Mutating a nanobody against a Bacillota NADH-quinone oxidoreductase

Target, an NADH-quinone oxidoreductase from Bacillota (possibly a single domain): MESNQVMKQIKEKYQQVEILDNHLLVPETDIKAVMKELRDAYGYNVLSNETAVDYQEYFEVIYNICRVPEGDMINIKVKIDREKAEIPSVVDIWPSAGWQEREIFDLLGIRFTDHPDMRRILLEDDFEGHPLRRDFKWVGGRD

Starting nanobody: QVQLQESGGGLVQPGGSLRLSCAASGTILFGFPAGWYRQAPGKERELVASITLTFGTLYAESVEGRFTISRDNVKNTLYLQMNSLKPEDTAMYYCRDAYTRSWGQGTQVTVSS

Numbering runs sequentially along each chain, without an antibody scheme. Target residues are marked as such, and all others belong to the nanobody.

The site included a helical face (target W99, Q100, E103, I104, L107 and L108), a strand around target T51, and loops carrying target I121, L122, L123, L132 and W138. It was largely hydrophobic, with acidic target E103 among the nonpolar side chains. CDR2 made many of the starting contacts, helped by CDR1, CDR3 and the framework.

All structures and effects on binding here were computed from a model's assessment of the interface, and none was measured. Each trial was made on, and compared with, the best design so far, called the baseline.

1. F32N+L53I changed a CDR1 phenylalanine that rested on target W99 and a CDR2 leucine that lay against target E103. The pair was predicted to be advantageous and became the baseline. N32 still touched target W99, while I53 settled against target W99 and Q100 and kept its backbone hydrogen bond to target E103. T54 also reached target I104. The β-branched isoleucine may have seated CDR2 better, although neither mutation was tested alone.

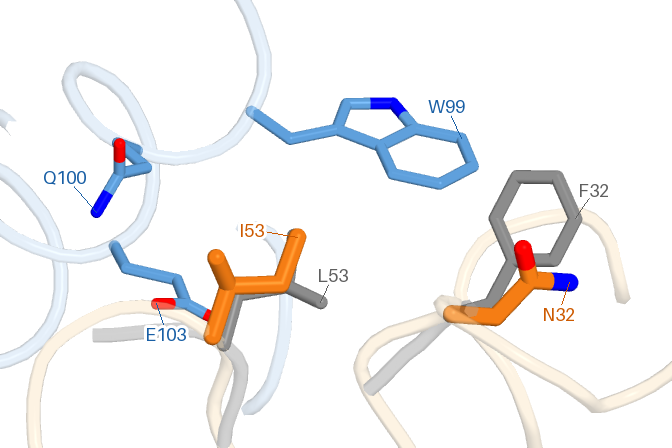
F32N+L53I near target W99, Q100 and E103, with old side chains gray, new ones orange and target residues blue. In every panel, a dashed line is a polar contact in that particular model; the text follows the consensus of the predictions, so the two can differ.

2. P33Y+T54S replaced a proline touching target W99, E103 and L122, and a threonine that contacted target T51 and I104 and hydrogen-bonded to target Q100 and E103. This was predicted to be severely damaging. The nanobody could not be placed reliably, leaving no contacts to interpret. One possibility was that tyrosine needed more room than its neighbours allowed.

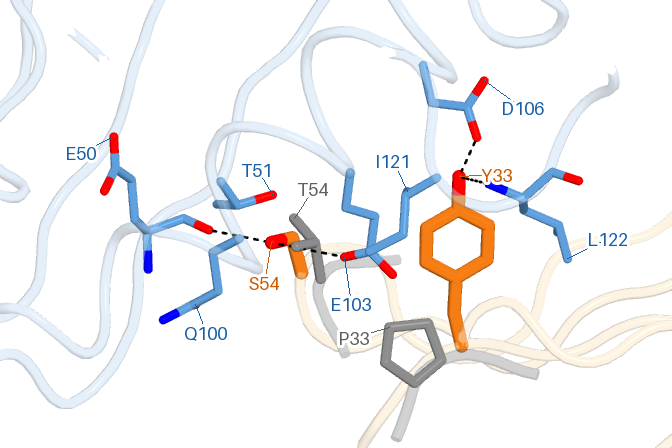
P33Y+T54S with target T51, Q100, E103, I121 and L122.

3. N32F+T52G+T54S restored phenylalanine beside target W99, removed a side chain that only grazed target E103, L107 and L122, and trimmed the threonine next to target T51. The combination was predicted to be damaging. S54 formed new hydrogen bonds with target E50 and T51, but P33 lost target W99 and E103, and I53 also left target W99. Looser packing on the helical face may have outweighed the added polar contacts.

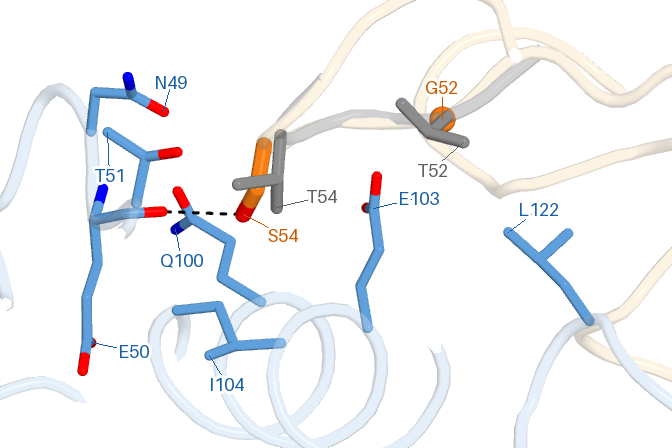
T52G+T54S with target E50, T51, E103 and L122.

4. I53N+T54Y altered the isoleucine lying against target W99 and Q100 and the threonine bonded to target Q100 and E103. The predicted effect was very damaging, and no dependable binding arrangement emerged. Asparagine offered less nonpolar surface, and tyrosine was probably too long to put its hydroxyl where threonine's had been. Either could have been responsible.

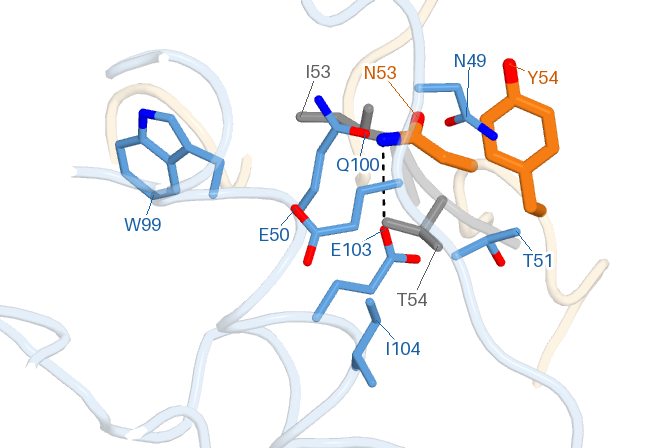
I53N+T54Y with target T51, W99, Q100 and E103.

5. P33K+F55V put a positive charge in place of the proline near target W99, E103 and L122, and removed the ring nestled among target I104, L107, L108 and L132. Together they were predicted to be highly damaging, with the nanobody's position left uncertain. Burying a lysine and underfilling a hydrophobic patch were both plausible costs.

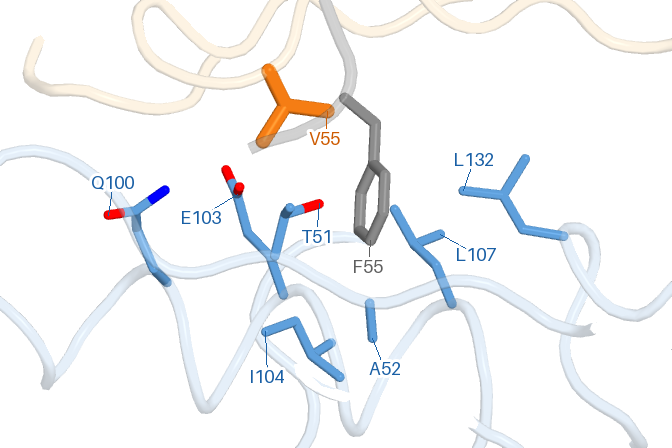
F55V, overlaid on the baseline pose, with target I104, L107 and L132.

6. P33I+T54I+A98I introduced isoleucine in all three CDRs. P33 had touched target W99, E103 and L122, T54 had bonded to target Q100 and E103, and A98 had met target W99 and I121. The set was predicted to be strongly damaging. I33 contacted target I121 and L122, and I98 kept target I121, but neither reached target W99. I54 kept its packing without the side-chain hydrogen bonds. Removing a hydroxyl beside a carboxylate probably contributed, since a covered charge needs polar partners.

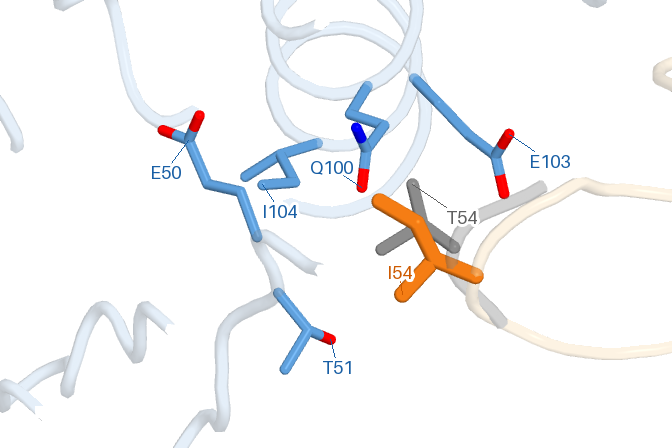
T54I with target T51, Q100, E103 and I104.

7. P33Y alone exchanged the proline against target W99, E103 and L122 for a large aromatic residue. It was predicted to be severely damaging and gave no trustworthy pose. The tyrosine was thus enough to account for trial 2. A likely reading was that the ring did not fit among the side chains around it in this baseline.

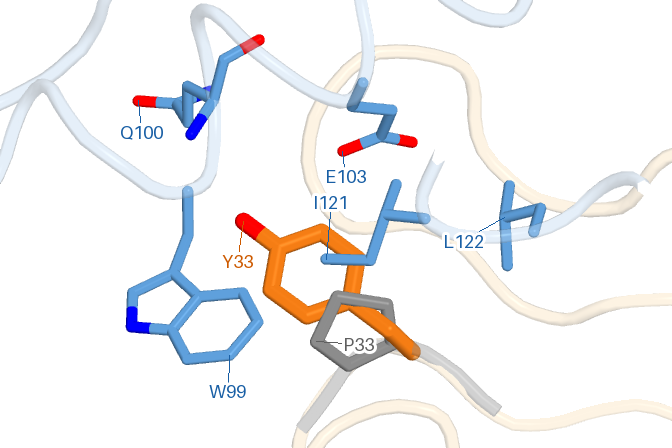
P33Y with target W99, E103, I121 and L122.

8. N32Y+A98D changed two residues touching target W99, with A98 also contacting target I121. The prediction was heavily damaging. Y32 stayed on target W99, but D98 only brushed target I121 and L122, and both Y37 and S50 lost their packing against target L122. Aspartate is costly to strip of water, so it probably suited this nonpolar spot poorly.

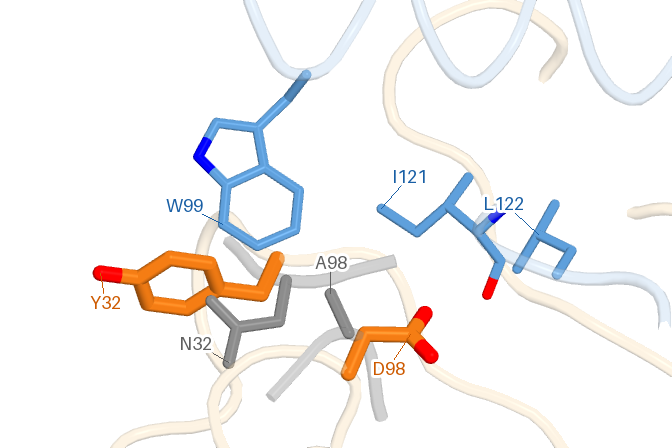
N32Y+A98D with target W99, I121 and L122.

9. N32D+I53P replaced the asparagine on target W99 and the isoleucine that touched target W99 and Q100 while bonding through its backbone to target E103. These mutations were predicted to be very damaging. D32 had no lasting contact, and P53 merely skimmed target E103. T52 gained a hydrogen bond to target E103, while T54 lost one to target Q100. Proline has no backbone NH to donate, a likely part of the problem, though the new charge may also have mattered.

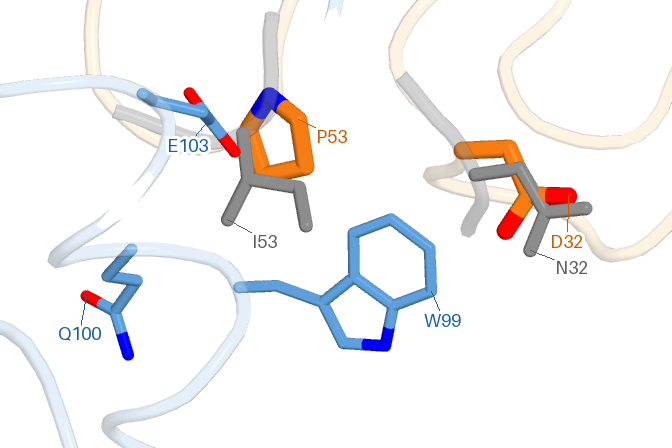
N32D+I53P with target W99, Q100 and E103.

10. S50N enlarged a small CDR2 residue lying against target L122. The substitution was predicted to be damaging. N50 kept that contact, but framework Y37 no longer packed against the same leucine. The larger amide may have disturbed a close fit around it.

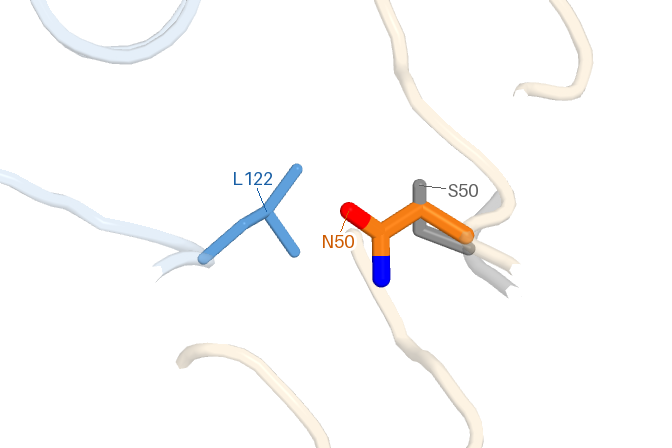
S50N beside target L122.

11. P33E+A34L+T52Y changed the proline on target W99, E103 and L122, an alanine at the edge of target L122, and the threonine grazing target E103, L107 and L122. A strongly damaging effect was predicted. The nanobody shifted, and although Y52 gained packing and a hydrogen bond to target D106, E33 sat close to the similarly charged target E103. N32 also lost target W99. Repulsion and crowding could both have contributed.

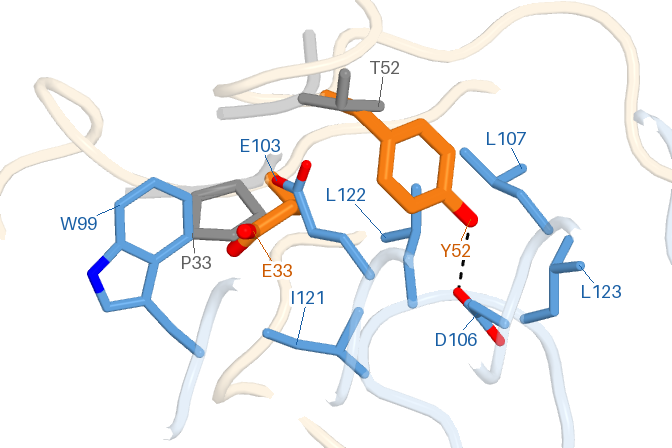
P33E+T52Y with target E103, D106, L107 and L122.

12. I53L+F55Y+A98P restored leucine beside target W99 and Q100, added a hydroxyl to the ring among target I104, L107, L108 and L132, and replaced the alanine on target W99 and I121. The trio was predicted to be damaging. L53 kept the old contacts, whereas P98 scarcely reached target I121. Y55 bonded to the backbone of target A52 but lost target I104 and L108. That hydrogen bond may have been poor compensation for the packing lost at two positions.

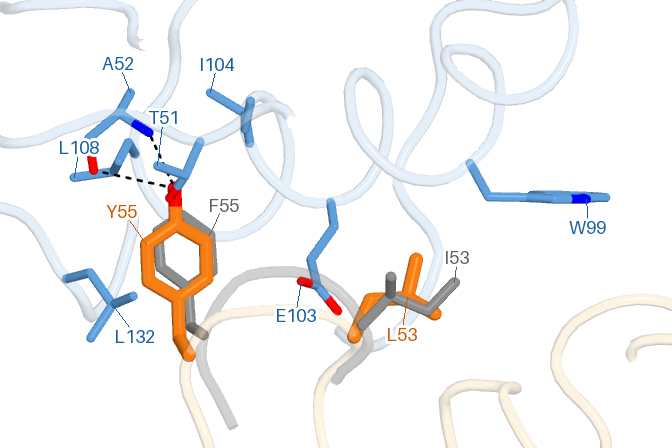
I53L+F55Y with target A52, W99, E103, I104 and L108.

13. T52R+Y59N altered two CDR2 residues with only glancing contacts, T52 near target E103, L107 and L122, and Y59 near target W138. The pair was predicted to be highly damaging, and the complex could not be modelled with confidence. Arginine might have complemented target E103 in charge, but it may have been too bulky here. Losing Y59 could also have unsettled the nanobody itself.

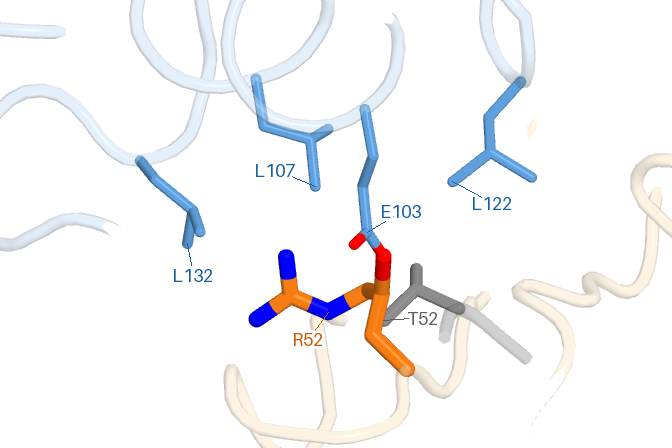
T52R with target E103, L107, L122 and L132.

14. P33Y+T52G+T54S enlarged the residue on target W99, E103 and L122, removed the side chain grazing target E103, L107 and L122, and trimmed the threonine bonded to target Q100 and E103. The combination was predicted to be advantageous, and all three mutations joined the baseline. Y33 packed against target W99, E103, I121 and L122 and hydrogen-bonded to target E103. S54 kept the threonine's hydrogen bonds and added others to target E50 and T51, while N32, I53 and A98 left target W99. Only T52G separated this design from trial 2, suggesting that glycine made room for the tyrosine or let CDR2 adjust around it. In trial 3, the same CDR2 mutations had come without a ring at 33 to fill any such space.

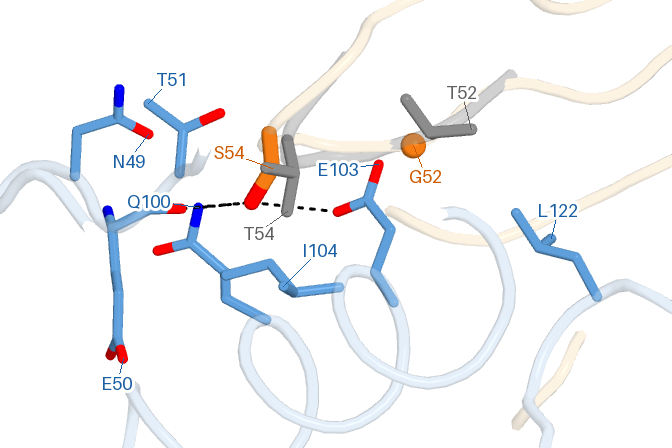
T52G+T54S with target E50, T51, Q100, E103 and L122.

15. L58A shortened a CDR2 leucine that contacted target L107 and, in some models, target L132. This single mutation was predicted to be severely damaging, leaving no reliable placement. Alanine was probably too short to reach the hydrophobic patch, implying that the leucine helped anchor CDR2.

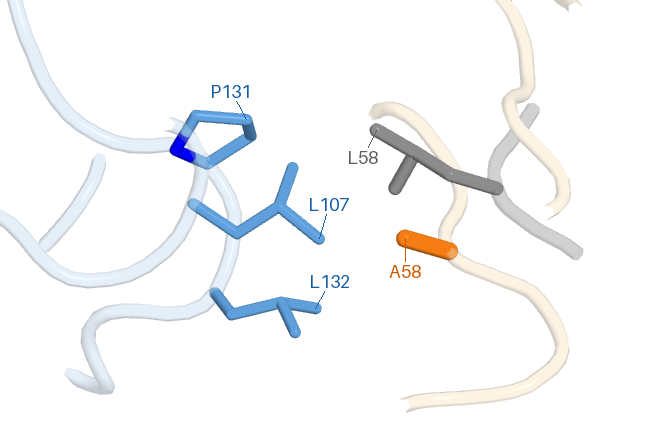
L58A with target L107, P131 and L132.

16. R101D reversed the charge of a CDR3 arginine lying near target R102 and R119. The reversal was predicted to be advantageous and was carried forward. D101 made no persistent target contact, while R96 gained a hydrogen bond to the backbone of target I121. With no salt bridge from D101 in the model, relief of repulsion between arginines was the likeliest explanation.

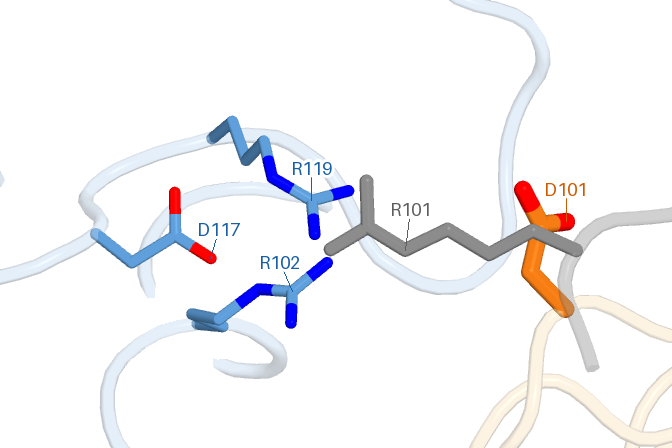
R101D with target R102, D117 and R119.

17. L58M swapped the leucine on target L107 for a longer, more flexible hydrophobic residue. It was predicted to be tolerated, with essentially no change, so the baseline kept leucine. M58 touched target L107, P131 and L132. Taken with L58A, this suggested that sufficient nonpolar bulk mattered more here than exact shape.

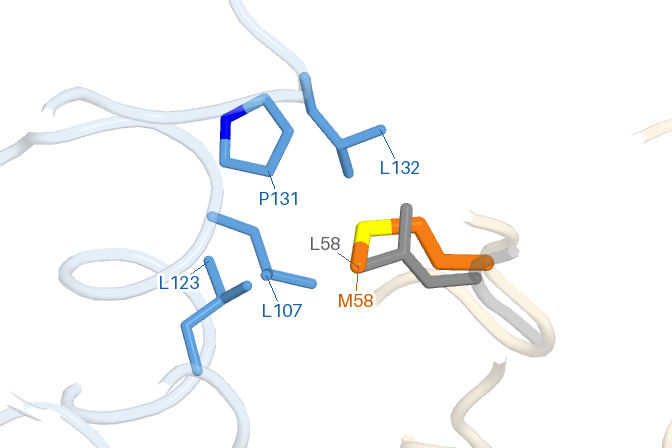
L58M with target L107, L123, P131 and L132.

18. F55V alone shrank the residue packed against target E103, I104, L107, L108 and L132. It was predicted to be damaging, and phenylalanine stayed. V55 reached the same residues, but neighbouring S54 lost its side-chain hydrogen bonds to target Q100 and E103 and its packing against target T51. The ring probably both filled the patch better and held the serine in position.

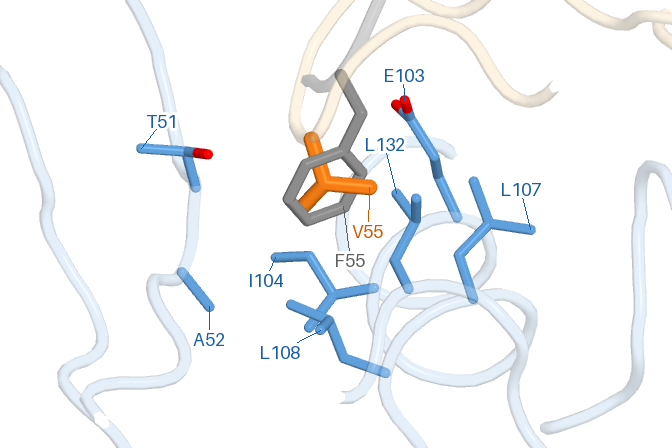
F55V with target T51, E103, I104, L107, L108 and L132.

The best design came from trial 16 and carried F32N+P33Y+T52G+L53I+T54S+R101D. Its interface was modelled with confidence and predicted to be far better than the starting one.

Final nanobody: QVQLQESGGGLVQPGGSLRLSCAASGTILFGNYAGWYRQAPGKERELVASIGISFGTLYAESVEGRFTISRDNVKNTLYLQMNSLKPEDTAMYYCRDAYTDSWGQGTQVTVSS

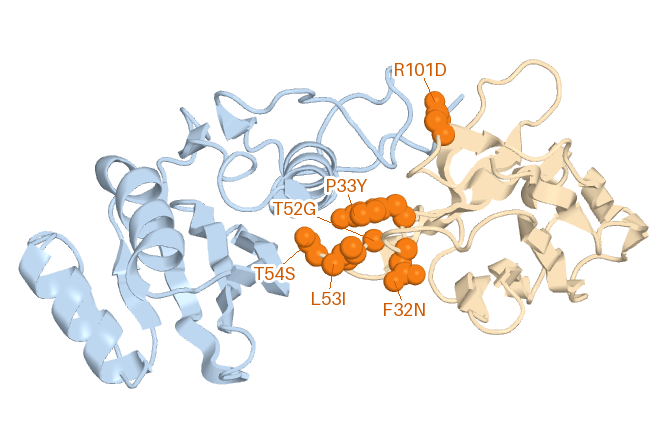
The final complex, with the target pale blue, the nanobody pale orange and side chains that differ from the start as orange spheres.

For this target, the predictions favored a binder that surrounded target E103 with hydrogen-bond donors and covered the hydrophobic surface around it. The donors were the hydroxyls of Y33 and S54 and the backbone of positions 53 to 55. Tyrosine at 33 was favored only alongside glycine at 52, and position 54 did best as a small hydroxyl-bearing residue. The preferred nonpolar cover was isoleucine at 53, phenylalanine at 55, and leucine or methionine at 58. Small residues at 50 and 98 suited target L122 and I121, and aspartate was preferred over arginine at 101, near the target's arginines.

The predictions disfavored shrinking 55 or 58 and enlarging 50 to asparagine. On the less direct evidence of combined mutations, they also argued against charge at 33 or 98, bulk at 52 or 54, and proline or asparagine at 53.